User: The target is the YjcQ protein.

Target sequence: MANNDMDILIYKILRYLYECMKNGKTPVLEDFSWDSKLMTIPKRYWMEIVATLIEKGYIEGFAILRNRTKDVGLYIETDPPYKITYEGVGYLNTNSRMEKAKEFCGQAFIAVLSSLIGSII

Starting binder: SLEEEERRAYERARRVFFEIVRKVLKRNGHHHHPLSESDLLNPTFEVSDEDLARYNRAFDRWDEVRRRLRRERERQQQ

Predicted structure:
């Protein structure tokens, strides 16, 4: 398992949004973007992951443009609440791939997450 | 200022997005109507190669300014 594996990145995004929801923090794009403290990955890869999460109903807050070749464009609203859905929380908390991703991320991720949220996680 | 450049680049990308979405909705039989944020409840729009490229160029320009603004703010925090 590697830092840029899709399951790791999905876990980080869902976990950040879930902790924001639990702590009353408004999510900020700069906290979980492709070039954030949570991850540094190609922008188009990040967009594919986010588009997948929206299409699966696990998160909300973005609109998607796609062409015939499945290239992606992502519309990001200035003030929408990016949020994890009930289905996304279920996936995050019960899926075995998310459990493995949680174990892989460890305390280094918790430290970064805590600093972004402004609370002890 | 860099904040104003970022805002203008964002608004250009937003304008391009809505132009494209209105075209898609018109093609699907919708007459002209104002779009709002609630009209984005259907999150995926199928678009032409040209339109996607046009939107992504505007988005990437915004992203370039956004990165410059981030670096400037980090420099000011020293």

Expert: All structures and binding effects here are model predictions, with nothing measured in a lab.

User: What does the swap R70K do to the binder?

Expert: R70, in helix 2, forms salt bridges with target E30 and D35 and hydrogen-bonds to the D35 backbone. The swap is predicted to be tolerated, with no real change. Lysine keeps only the backbone bond, suggesting that this position's salt bridges are dispensable. The starting binder remains the parent, the best design so far and the base for further swaps.

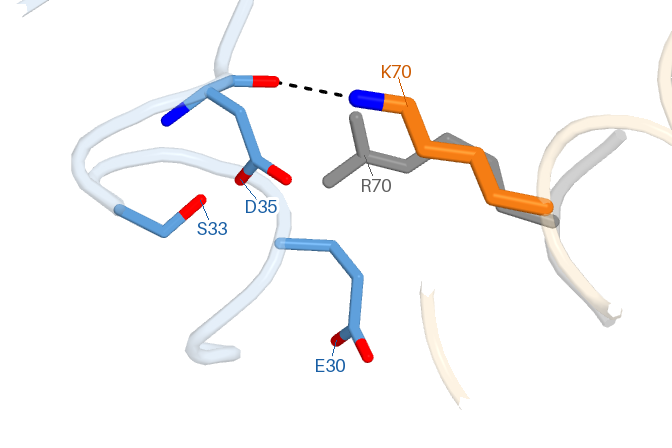
R70K is shown near target E30, S33 and D35, with the old side chain gray, the new one orange and target residues blue. Here and below, any dashes link polar atoms that lie close in one sampled model; the description keeps to bonds found in a majority of the models.

User: What about F59Y with D63E?

Expert: Both sit in helix 2. F59 rests against target W34, M47 and I76, while D63 touches W34 and pairs with target K43. The combination is predicted to be damaging. E63 keeps the salt bridge and hydrogen-bonds to W34, but Y59 retains only I76. Lost hydrophobic packing is a plausible cause, though either swap could contribute.

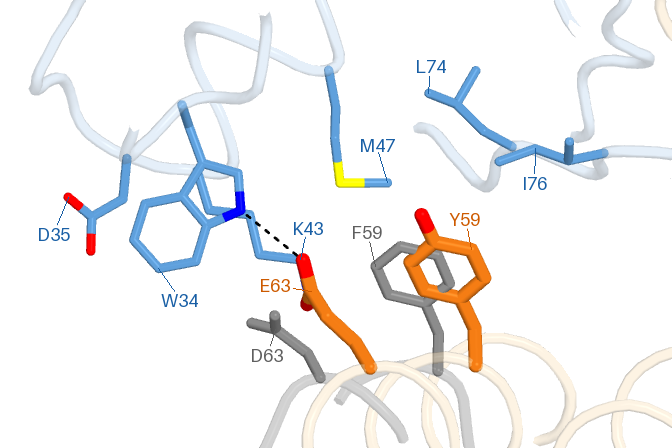
F59Y and D63E are shown with target W34, K43, M47 and I76.

User: And F17L with F59W?

Expert: F17, in helix 1, lies against target A63, L65 and Y75, and F59 covers target W34, M47 and I76. The prediction for this pair is severely damaging. The smaller L17 loses A63, and the bulkier W59 trades M47 for target K43. Both hydrophobic patches may fit less well, but their shares of the loss cannot be separated.

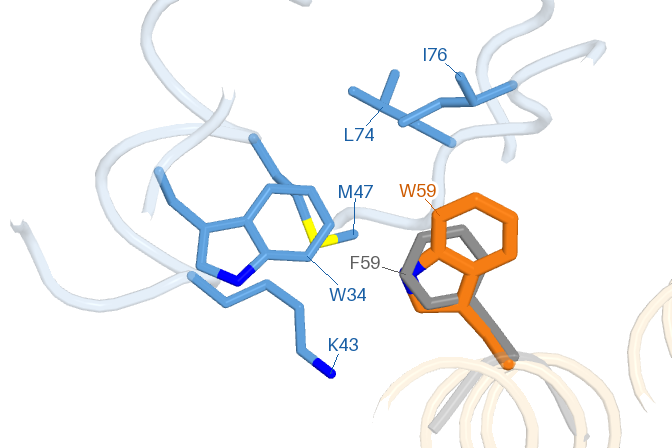
F59W appears among target W34, K43, M47 and I76.

User: How do V47T and L52F fare together?

Expert: Loop residue V47 touches target L65 and makes a backbone hydrogen bond with target R66. L52, in helix 2, meets target L65, N67, D71 and V72. These swaps are predicted to be tolerated, leaving the parent in place. T47 preserves valine's contacts and F52 reaches further, but binder D49 and N56 lose hydrogen bonds, perhaps cancelling the extra packing.

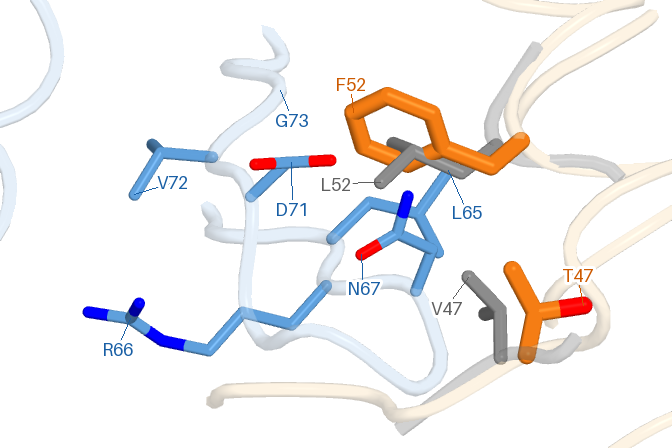
V47T and L52F are shown by target L65, R66, N67, D71, V72 and G73.

User: What happens with F59E alone?

Expert: This removes the ring that contacts target W34, M47 and I76, and it is predicted to be damaging. Glutamate forms a salt bridge with target K43 instead, and binder W62 picks up I76. These gains apparently cannot replace a phenyl ring on a nonpolar surface.

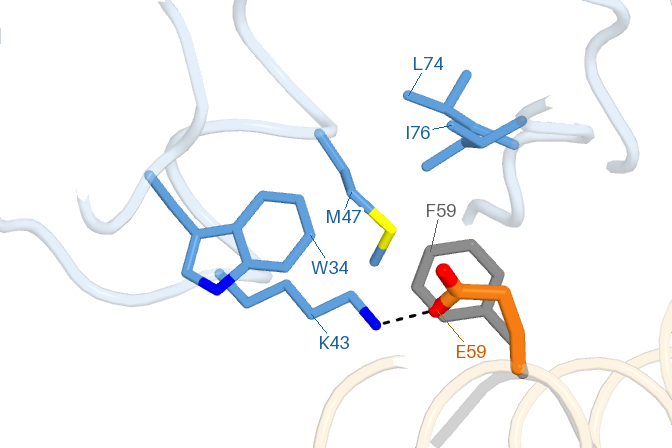
F59E is drawn with target W34, K43, M47 and I76.

User: What about D60M with R66K?

Expert: In binder helix 2, D60 pairs with target K43, and R66 with target E30 and D35. Changing both is predicted to be highly damaging. Methionine touches K43 without balancing its charge, and lysine holds only E30. Binder D63 and R70 each lose a salt bridge too, so the cost probably reflects a weakened network of charges.

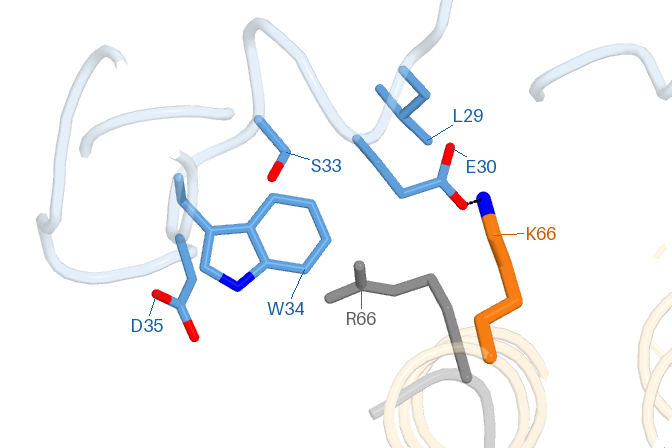
Binder R66K is shown near target E30, W34 and D35.

User: Does F18M change anything?

Expert: F18, in helix 1, only grazes target Y75. Methionine is predicted to be neutral here, so the parent stays. It makes no lasting target contact, which fits a position at the margin of the interface.

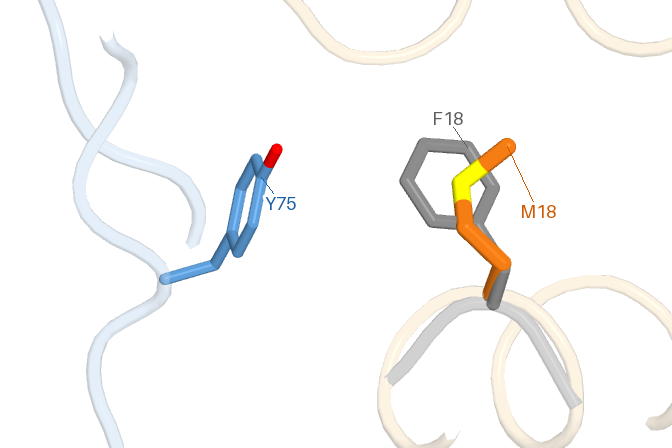
F18M is shown beside target Y75.

User: Suppose F59E is combined with D63K?

Expert: F59 sits on target W34, M47 and I76. D63 touches W34 and pairs with target K43, but lies near the like-charged target D35. This design's swaps are predicted to be damaging. E59 pairs with K43, while K63 leans on target L29 and W34. Removing the repulsion does not seem to make up for the missing ring.

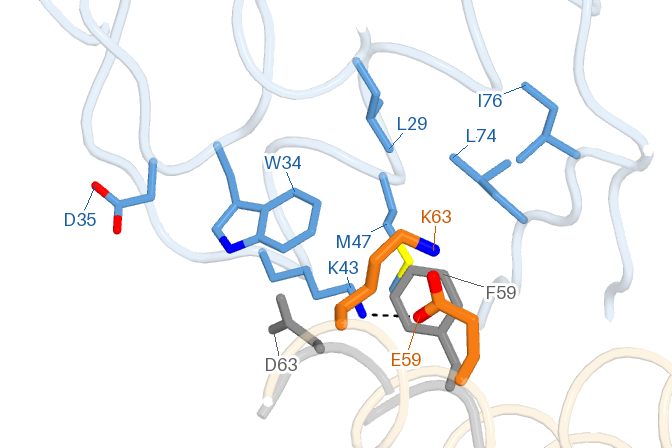
F59E and D63K appear with target L29, W34, D35, K43, M47 and I76.

User: How about E37A with N56L?

Expert: Loop residue E37 lies near another acid, target E77, and N56 in helix 2 hydrogen-bonds to the backbone of target V72. The pair is predicted to be advantageous, and this design becomes the parent. A37 touches target Y75, while L56 settles against target R44, M47 and G73. Less charge repulsion and more nonpolar packing could both help, though neither swap is assessed alone.

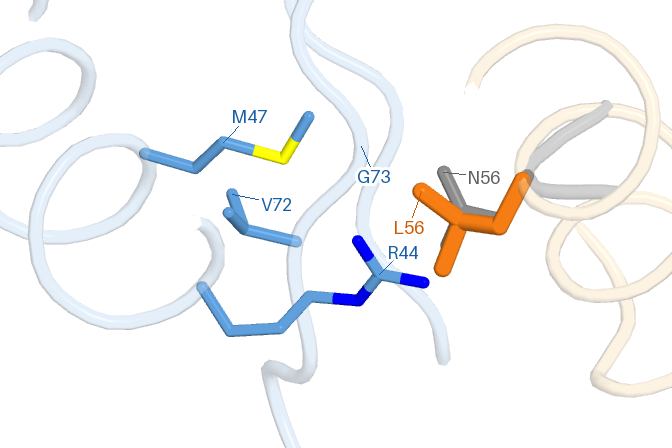
N56L is shown with target R44, M47, V72 and G73.

User: What do E46A and R66K do to that parent?

Expert: E46, on the binder's strand, brushes target R66 and R68. The binder's own R66 pairs with target E30 and D35. Together the swaps are predicted to be damaging. A46 only skims target R66, and K66 loses both salt bridges. That loss is the more visible explanation, but removing the acid at 46 may also matter.

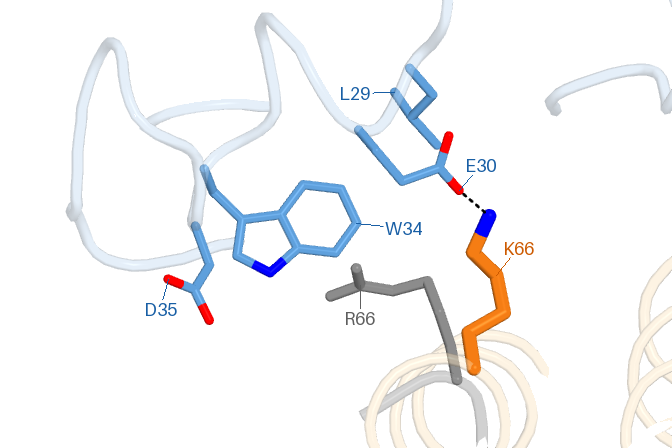
Binder R66K is drawn with target L29, E30, W34 and D35.

User: And E46D by itself?

Expert: E46 has just those faint contacts with target R66 and R68. Shortening it is predicted to be severely damaging. The binder can no longer be placed reliably on the target, so there are no new contacts to interpret, and the old ones do not explain so large an effect.

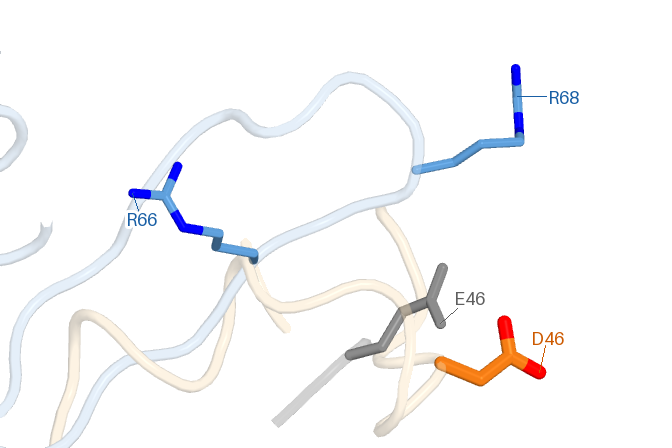
E46D is overlaid on the parent's pose near target R66 and R68.

User: What about Y10F with D49L?

Expert: Y10, in helix 1, hydrogen-bonds to target Y75 and the I76 backbone and touches target T78. D49, in helix 2, hydrogen-bonds to target N67. The predicted effect is very damaging, and the binding arrangement becomes uncertain. Neither new side chain can form those hydrogen bonds, which may be the reason, although the blame cannot be assigned to one swap.

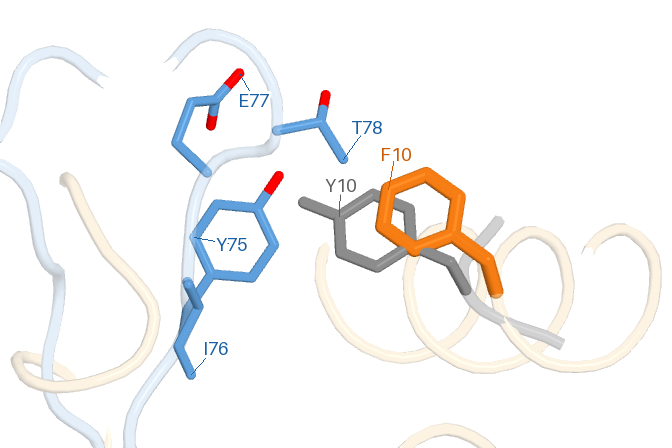
Y10F is overlaid on the parent's pose beside target Y75, I76, E77 and T78.

User: How does D60Y do?

Expert: In this parent, D60 forms salt bridges with target K43 and R44. Tyrosine is predicted to be severely damaging. It lies against K43 but offers no negative charge. Methionine also gave up the charge pairing in the earlier double swap, so this site appears to need an acid more than added bulk.

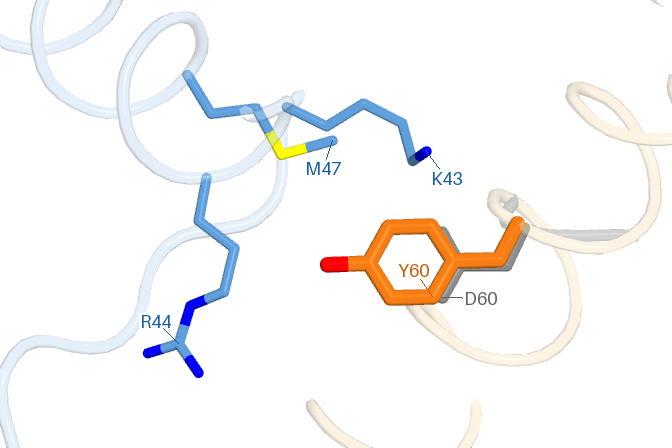
D60Y is shown with target K43, R44 and M47.

User: What does P43H do?

Expert: P43, on the binder's strand, touches target I54 and shares a backbone hydrogen bond with target I64. The swap is predicted to be advantageous, and it joins E37A and N56L in the parent. Histidine keeps the backbone bond and loses I54, while nearby binder L41 gains contact with target G61 and F62. Removing proline's rigid ring may let the adjoining loop settle closer.

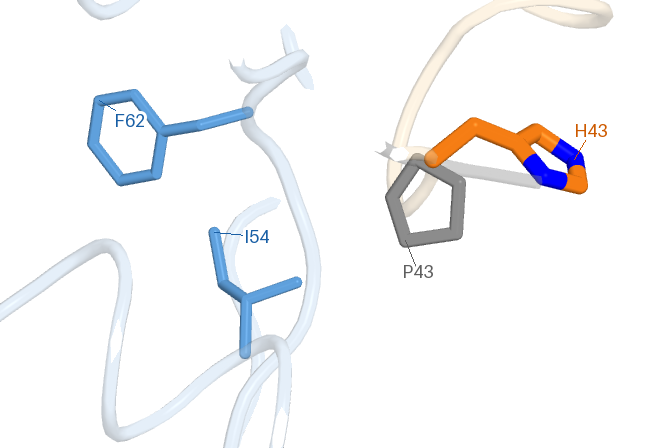
P43H appears near target I54 and F62.

User: And V47E with R66M?

Expert: V47 touches target L65 and bonds to the backbone of target R66. Binder R66 pairs with target E30 and D35 and rests on target W34. This combination comes out as damaging in the predictions. E47 keeps the backbone bond but leaves L65, and M66 finds no stable partner. Lost packing, lost charge pairing or both could be responsible.

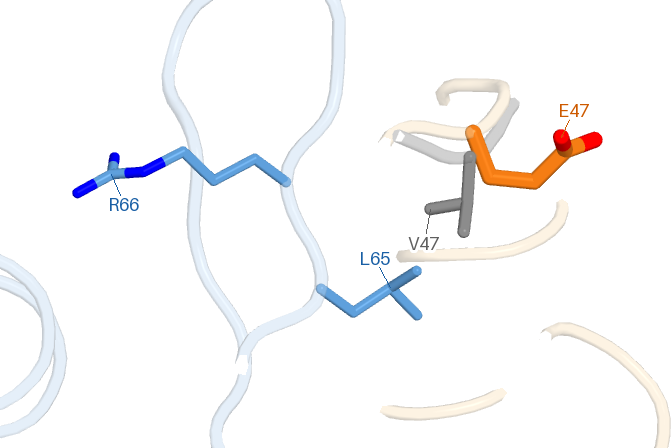
V47E is shown beside target L65 and R66.

User: What about S38R with D39E?

Expert: Neither loop residue has a persistent contact with the target. The swaps are predicted to be tolerated without benefit, so they are not kept. R38 and E39 also stay clear of it, which probably explains why the added charge matters little.

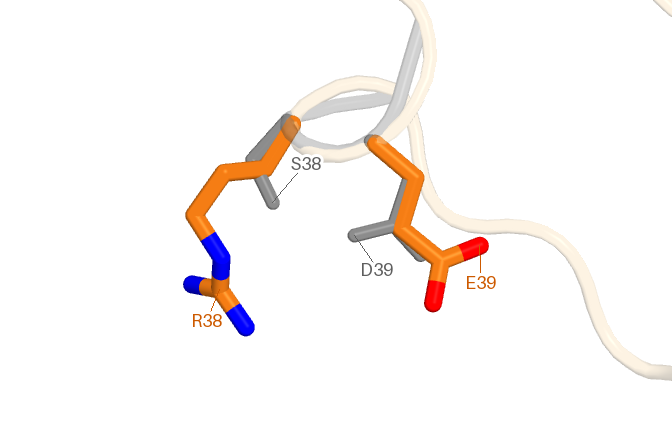
S38R and D39E are shown with no target residue close enough to draw.

User: How do A13V and R54E fare?

Expert: A13 in helix 1 and R54 in helix 2 do not engage the target consistently. The prediction is neutral, and the parent is unchanged. Neither replacement gains a steady contact, so the extra bulk and reversed charge seem to fall outside the binding surface.

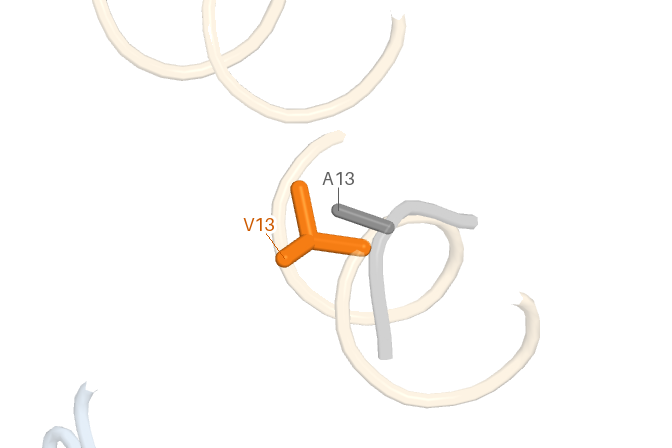
A13V is shown with no target residue within drawing range.

User: Which design is best overall?

Expert: The one carrying E37A, P43H and N56L. It is predicted to be far better than the starting binder, with a confidently modelled interface.

Final sequence: SLEEEERRAYERARRVFFEIVRKVLKRNGHHHHPLSASDLLNHTFEVSDEDLARYLRAFDRWDEVRRRLRRERERQQQ

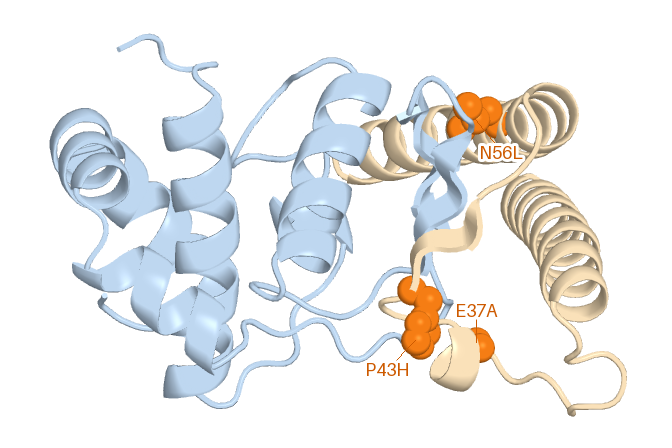
The whole complex shows the target in pale blue and the binder in pale orange, with the E37A, P43H and N56L side chains as orange spheres.

User: What does this target want from a binder?

Expert: The predictions favor backbone pairing flanked by hydrophobic packing and matched charges. Binder N42, H43, F45 and V47 bond to the backbone along target F62 to R66, with histidine preferred over proline at 43. Binder F17, F45, V47 and Y55 cover target L65. At 59, phenylalanine suits target W34, M47 and I76: every replacement loses M47, although only glutamate is assessed alone. Leucine at 56 and alanine at 37 are favored as a pair.

Among the charges, the clearest preference is an acid at 60, facing target K43 and R44. Arginine at binder 66, facing target E30 and D35, also looks worth keeping, as do the hydrogen-bonding binder residues Y10 and D49, though that evidence comes from paired swaps.

The predictions argue against trading these polar partners for nonpolar bulk, putting an acid at 59, or shortening binder E46 to aspartate. Binder positions 13, 18, 38, 39, 54 and 70 accept the swaps tried, with no predicted gain.